Mutations at a nanobody interface with an Enterocloster core-binding domain protein

The target was a core-binding (CB) domain-containing protein from Enterocloster, and the sequence used may represent one domain of it. The site was almost entirely helical, mixing aromatic and aliphatic side chains with polar and charged ones. Nothing was measured in a laboratory: structures and outcomes alike were computed.

Target sequence: MIKEFVNYISSKEASDDTIKDYQLALNKIESDCNQDLNNISQDTLKEYIHRMKSAGLTLTTVKHRFYILLAYYKWAVASKYIDVNPVEGIMSEVDKWYAMA

Starting binder, a 118-residue nanobody: EVQLQESGGGLVQAGGSLRLSCAASGSISSNSFMGWYRQAPGKQREVVAVIIGGIPFNYVDSVKGRFTISRDNAKNTVYLQMNSLKPEDTAVYYCNVIYRGDGLKEEWGKGTLVTVSS

Predicted structure:
């Protein structure tokens, strides 16, 4: 479904750089989680945040990825590909989670 | 270095409207992430809305349909139109940008207070 999402943001006149950033981030997340984006659970995403922190990624990098994920999942819910946005419940806690460790 | 200047906060009665503005100094690309966060007393800071490459996203269900984010790329300015304000919208509203300089960078505004009286 990443291709369909990229077509959607292209129809909204996103710049080439925006499309490239989104596609790279979504492909990386799917590869890192070894799951199709539409099958990833919220618990998997929480573990992913933990792994990225342990690997030395900055909070800014993690937020950048998760904003792109949020955009994907809102589109996927609105398009009826999935019922529930797994990122929405954790976006407001990402900053806190990084500060606690 | 990008610096952010918020304006438009203040006191408003419930049901009223406000428009927040945040101007970014310096050069940022159209693919930067600009957004609004808010923090009520004693609560965690929460994302309100983010706009990326001209595509608006409202992230908080309690503001869905009431708040609209928009961006003027020529002025490097992001706006938050807040309609049908409720007392629970009372918070300090912070502008935020994530942009590419030498790597990904994030900057915050100093915040603007919005008070919604009943």

Residues are numbered sequentially along each chain, without an antibody numbering scheme. Each trial mutated the current lead, the best design up to that point, and was compared with it. Only mutations that improved on the current lead were carried forward.

Trial 1 made F33Y in the binder's CDR1 loop, and predicted binding was far weaker. F33 had rested against target H64, Y67 and I68. The mutant could not be placed reliably on the target, so its contacts were unknown. One possibility is that this largely nonpolar patch could not accommodate an added hydroxyl.

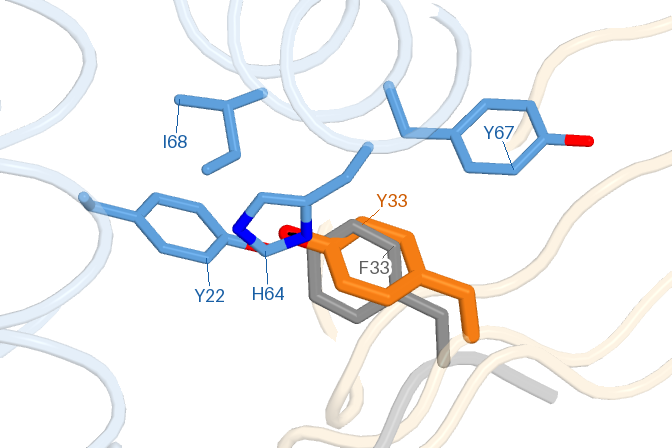
F33Y beside target Y22, H64, Y67 and I68, with the old side chain gray, the new one orange and target residues blue. Only one of the repeated predictions is pictured each time, with dashes for its possible hydrogen bonds; the text follows the consensus of the predictions, so the two can differ.

In trial 2, Y59S in CDR2 outperformed the starting design in silico and gave a new current lead. The tyrosine had lain against target Y67, L70 and K74, whereas serine only grazed K74, and binder N31 lost its hydrogen bond to target D21. These losses did not explain the gain, although the ring may have been an awkward fit.

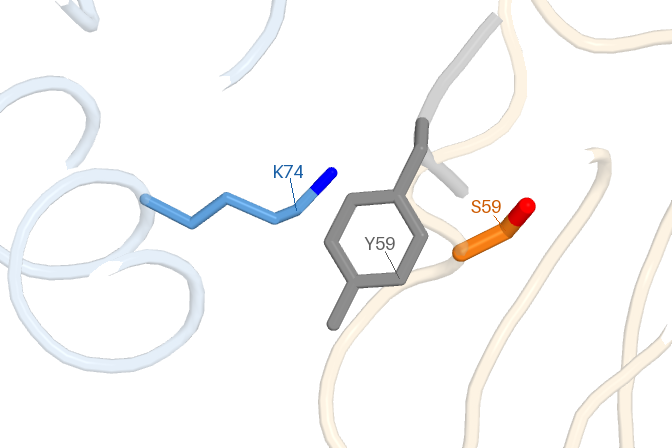
Y59S near target K74, with the old binder laid onto the new pose.

Trial 3, R100G in CDR3, weakened predicted binding. Arginine had formed a salt bridge with target D21, and glycine made no lasting contact. Losing the partner for that carboxylate was the likely cost.

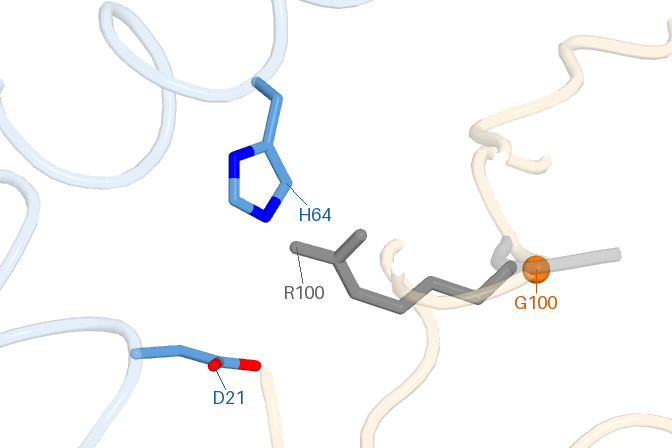
R100G with target D21 and H64.

The CDR3 mutation L104F underperformed in silico in trial 4. Leucine had touched both T61 and H64 of the target, but phenylalanine kept only H64. A flat ring apparently suited this surface less well than a branched aliphatic chain.

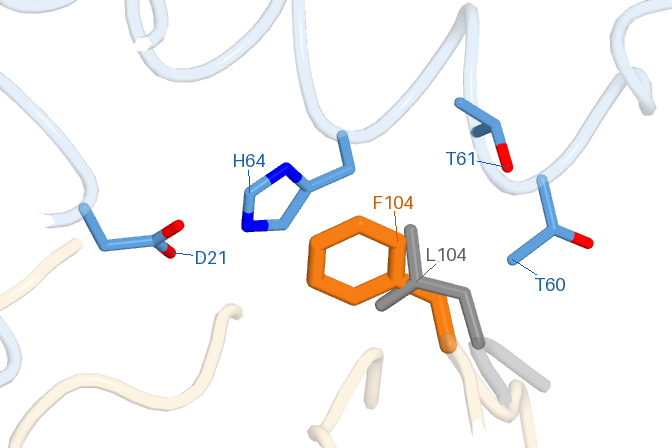
L104F with target D21, T60, T61 and H64.

Trial 5 introduced I55M in CDR2 and left predicted binding about the same. Isoleucine had leaned on target K12, while methionine brushed Y8, I9, Y22 and A71. Such glancing contacts seemed to offer no net benefit, and I55 stayed.

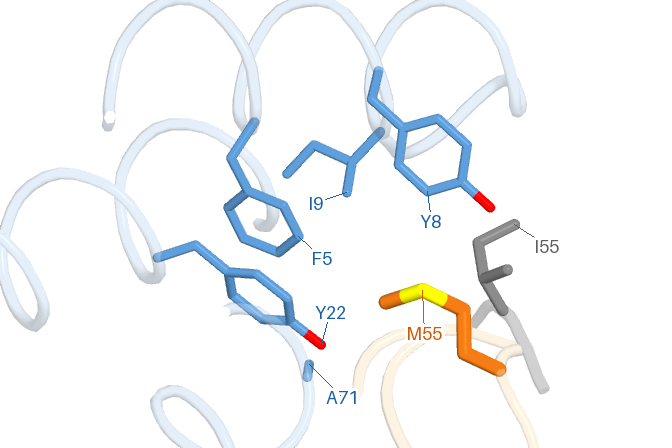
I55M near target F5, Y8, I9, Y22 and A71, with the old binder laid onto the new pose.

With V50F in CDR2, trial 6 gave weaker predicted binding. Phenylalanine kept valine's contact with target Y67 and added L70, but binder F33 came away from target Y22, H64 and I68. The extra bulk probably won a local contact at the expense of neighboring packing.

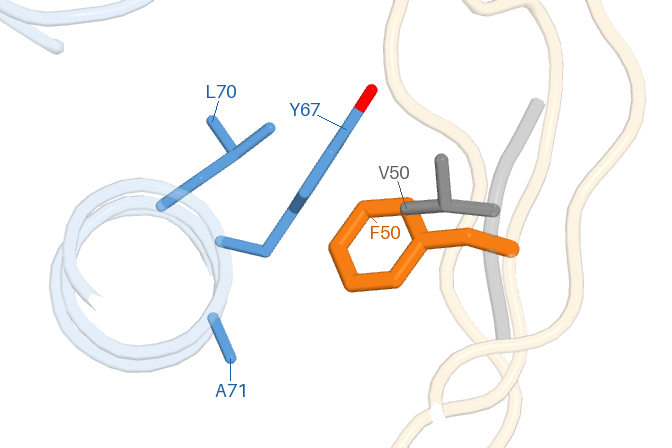
V50F with target Y67, L70 and A71.

In trial 7, L104N underperformed in silico by a wide margin. Leucine's packing against target T61 and H64 gave way to faint contact with T60 and T61. Taken with L104F, this suggested that the position needed both nonpolar character and a suitable shape, since asparagine is branched like leucine but polar.

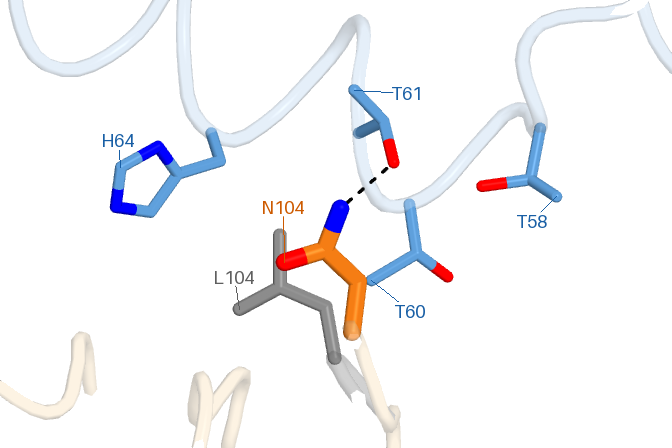
L104N with target T58, T60, T61 and H64.

Trial 8 made P56F in CDR2; predicted binding was stronger, and the mutation joined Y59S in the current lead. Proline had made no consistent contact, whereas phenylalanine settled among target F5, Y8, I9, A71 and W75. Binder I52 moved from target Y22 to L70, and binder N58 gained packing with L70 and a hydrogen bond to target K74. Covering a hydrophobic patch with an aromatic ring was the likely source of the gain.

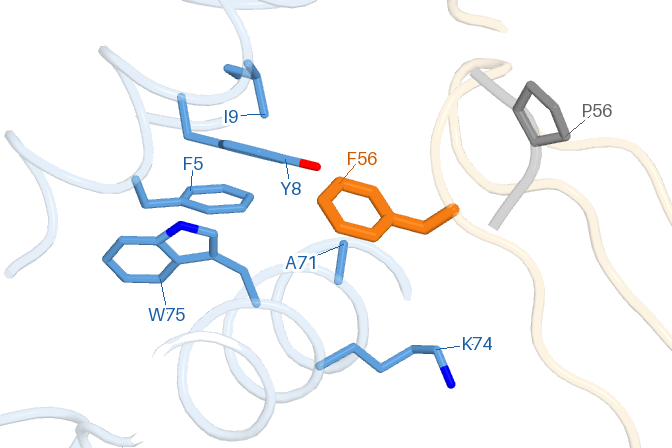
P56F among target F5, Y8, I9, A71, K74 and W75, with the old binder laid onto the new pose.

R100I, in trial 9, underperformed in silico. The salt bridge to target D21 dwindled to a marginal touch. As both glycine and isoleucine had fallen short, a polar interaction appeared to matter more here than bulk alone.

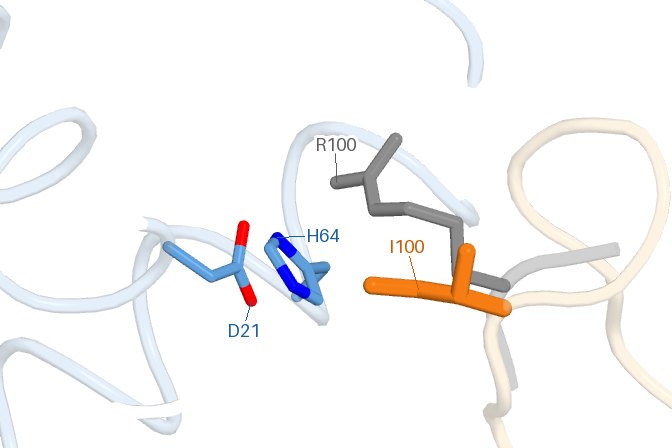
R100I with target D21 and H64.

Trial 10 placed N96E in CDR3, and predicted binding weakened. Asparagine had scarcely reached target K63, while glutamate formed a salt bridge with it, so the contacts did not account for the result. Stripping water from a carboxylate can cost more than an ion pair returns, which may have happened here.

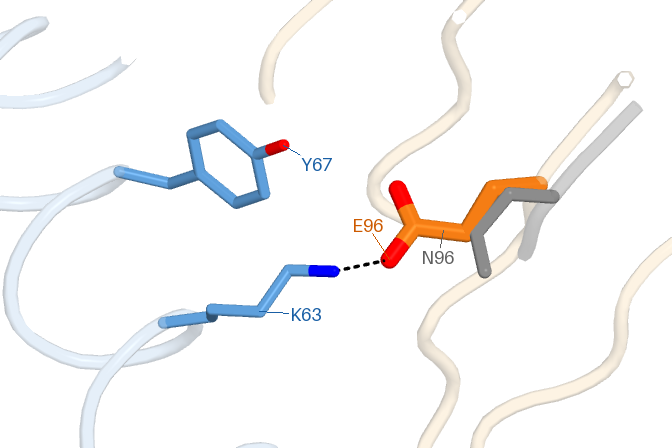
N96E with target K63 and Y67.

In trial 11, F33I outperformed the current lead in silico and was kept. Isoleucine retained target H64 and Y67 but gave up Y22 and I68. Meanwhile, binder S30 gained hydrogen bonds to target S15 and T18, and the backbone of binder N31 bonded to T18. The smaller side chain may have let CDR1 sit closer, a reading consistent with the poor showing of the larger tyrosine.

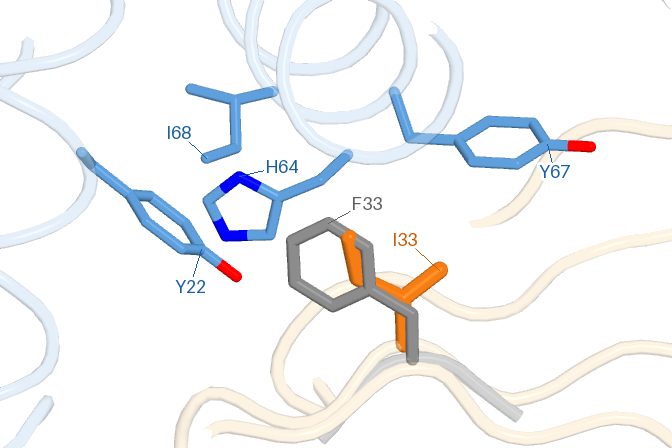
F33I with target Y22, H64, Y67 and I68.

Trial 12, E106G in CDR3, produced weaker predicted binding. Glutamate had packed against target T60, hydrogen-bonded to it and formed a salt bridge with K63; glycine only skimmed target T60 and Y98. The binder's framework gained contacts with target D95 and A99, while contacts with S15, Y67 and L70 were lost. The gains apparently could not replace the glutamate's polar interactions.

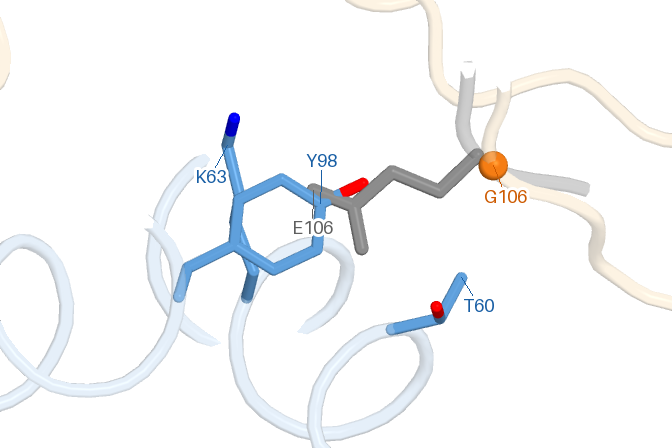
E106G with target T60, K63 and Y98.

R100H performed on a par with the current lead in silico in trial 13, so arginine remained. Histidine replaced the salt bridge to target D21 with a hydrogen bond and packing against the same residue. Set beside glycine and isoleucine, this implied that D21 needed a polar partner, though not necessarily a charged one.

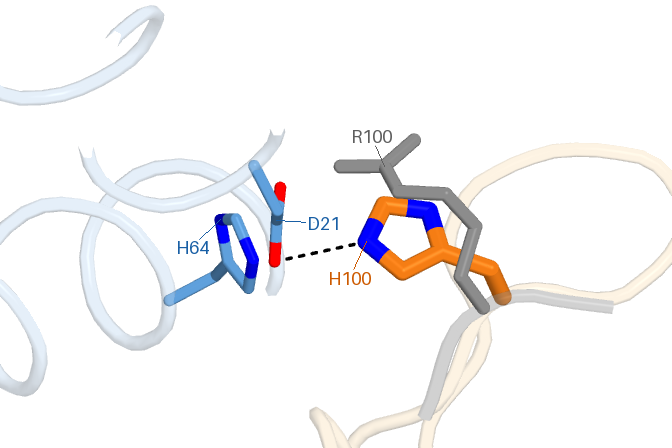
R100H with target D21 and H64.

Trial 14 combined S30T+N58K+E106W, and predicted binding was much weaker. T30 preserved the hydrogen bonds to target S15 and T18. K58 kept target L70 but left K74 and paired with E88, which lost its salt bridge to binder K64. W106 lay against target L59 and T60, without the former polar bonds to T60 and K63. That loss echoed E106G, but the decline could not be assigned to any single mutation.

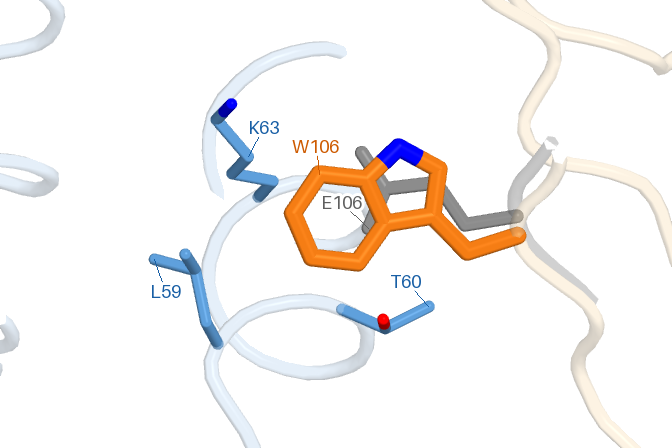
E106W with target L59, T60 and K63.

In trial 15, G53L in CDR2 made little difference to predicted binding and was not adopted. A backbone hydrogen bond to target Y22 was exchanged for packing against I9 and Y22, while CDR1 lost its hydrogen bonds to target S15 and T18. The gains and losses may have canceled.

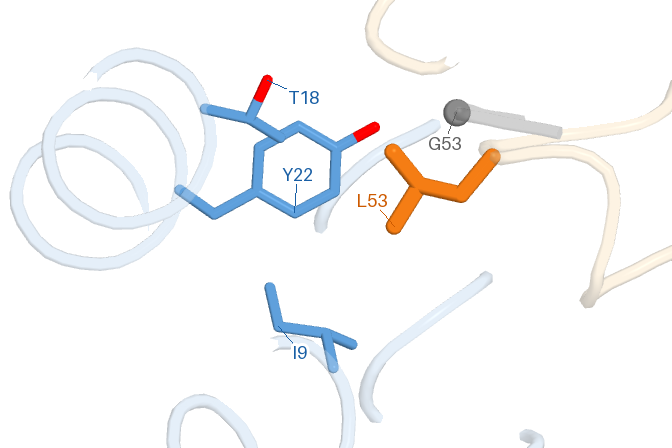
G53L with target I9, T18 and Y22.

Trial 16 made F57L in CDR2, with predicted binding essentially unchanged, and F57 stayed. Both residues hydrogen-bonded to target K74 through the backbone, which probably explained why the side chain mattered little.

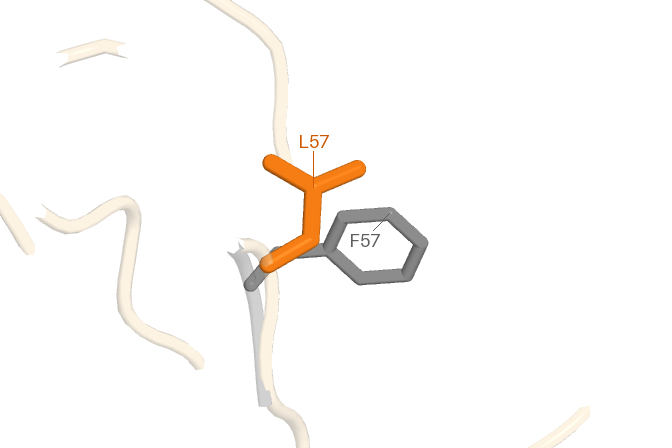
F57L, with no target residue close enough to be drawn.

The CDR3 mutation I98Y underperformed in silico in trial 17. Tyrosine added target T60 to isoleucine's contacts with K63, H64 and Y67. However, binder I33 lost touch with target H64, and binder E106 lost its salt bridge to K63. As with V50F, a larger residue seemed to disturb its neighbors.

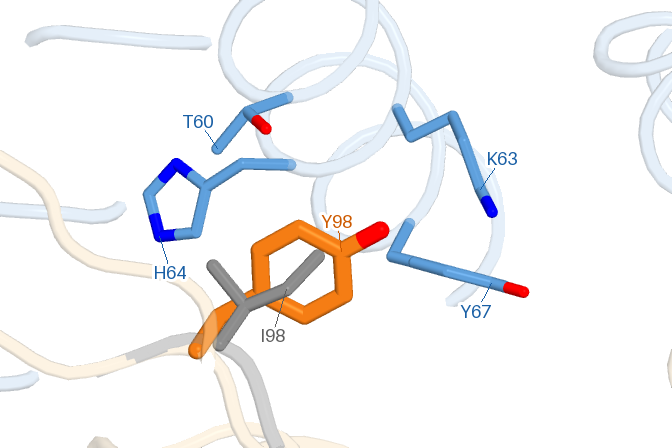
I98Y with target T60, K63, H64 and Y67.

Trial 18 combined G54E+N58F+R100H; predicted binding was stronger, and all three entered the current lead. Binder position 54 had no stable contact before or after. F58 gave up asparagine's contacts with target K74, kept L70 and spread onto E88, M91 and S92. H100 replaced the salt bridge with packing against target D21 and hydrogen bonds to D21 and H64. Binder V47 and V60 reached target S92, while CDR1 lost its hydrogen bonds to S15 and T18. Since R100H alone had been neutral, the broader packing of F58 was a plausible contributor, but no variant isolated it.

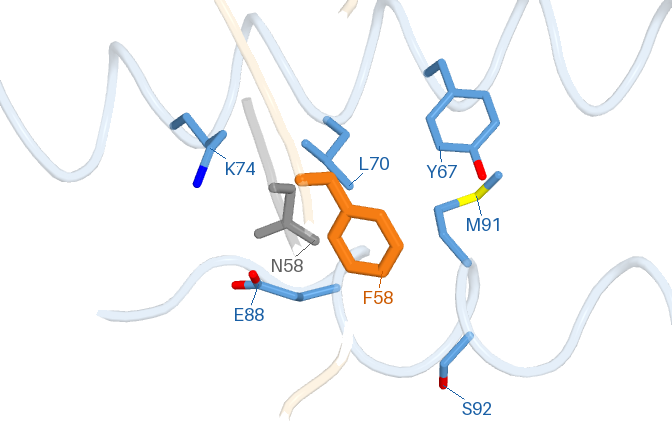
N58F with target Y67, L70, K74, E88, M91 and S92.

In trial 19, I55G roughly matched the current lead in silico and was not retained. Glycine lost the contact with target K12, and binder F56 no longer met target W75. Together with I55M, this suggested that the side chain at position 55 contributed little.

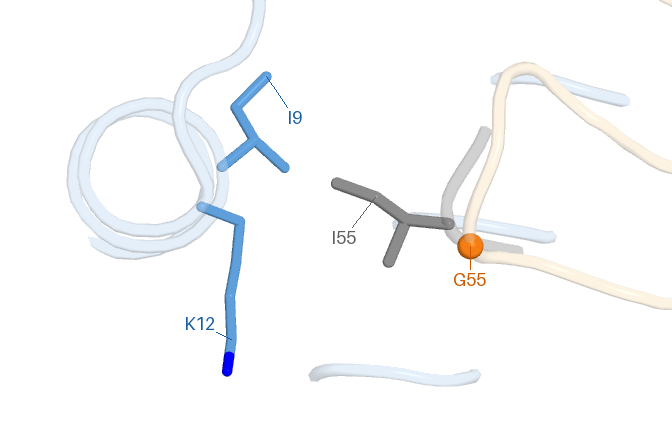
I55G with target I9 and K12.

The best design overall came from trial 18 and carried F33I+G54E+P56F+N58F+Y59S+R100H. It far outperformed the starting nanobody in silico, and its interface was predicted with confidence.

Final sequence: EVQLQESGGGLVQAGGSLRLSCAASGSISSNSIMGWYRQAPGKQREVVAVIIGEIFFFSVDSVKGRFTISRDNAKNTVYLQMNSLKPEDTAVYYCNVIYHGDGLKEEWGKGTLVTVSS

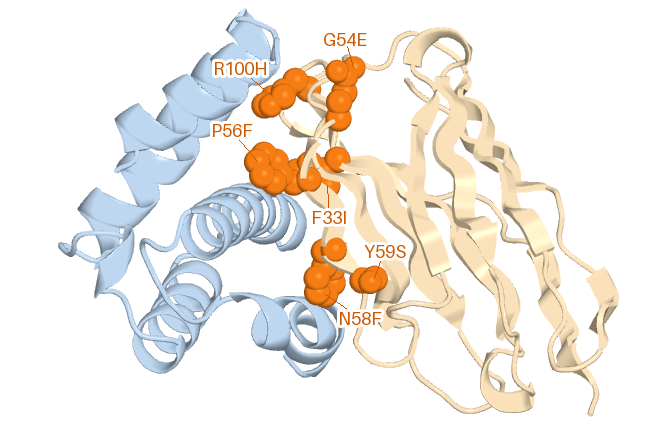
The final complex, with the target pale blue, the binder pale orange and side chains that differ from the start as orange spheres.

The predictions favored a binder with compact nonpolar residues, I33, V50, I52, I98 and L104, over the helical surface around target H64 and Y67. They favored an aromatic ring at binder position 56, against target F5, Y8, I9, A71 and W75, and serine over tyrosine at binder position 59. Binder F58, reaching from target L70 to M91 and S92, was supported only as part of a combination. The preferred polar anchors were arginine or histidine at position 100 for target D21, and glutamate at 106 for target T60 and K63. Binder positions 55 and 57 tolerated the substitutions tried.

The predictions argued against tyrosine at binder positions 33 and 98, phenylalanine at 50 and 104, asparagine at 104, glutamate at 96, and removal of either polar anchor. Added bulk was favored on the previously little-used hydrophobic patch, but not where it disrupted the contacts around target H64 and Y67.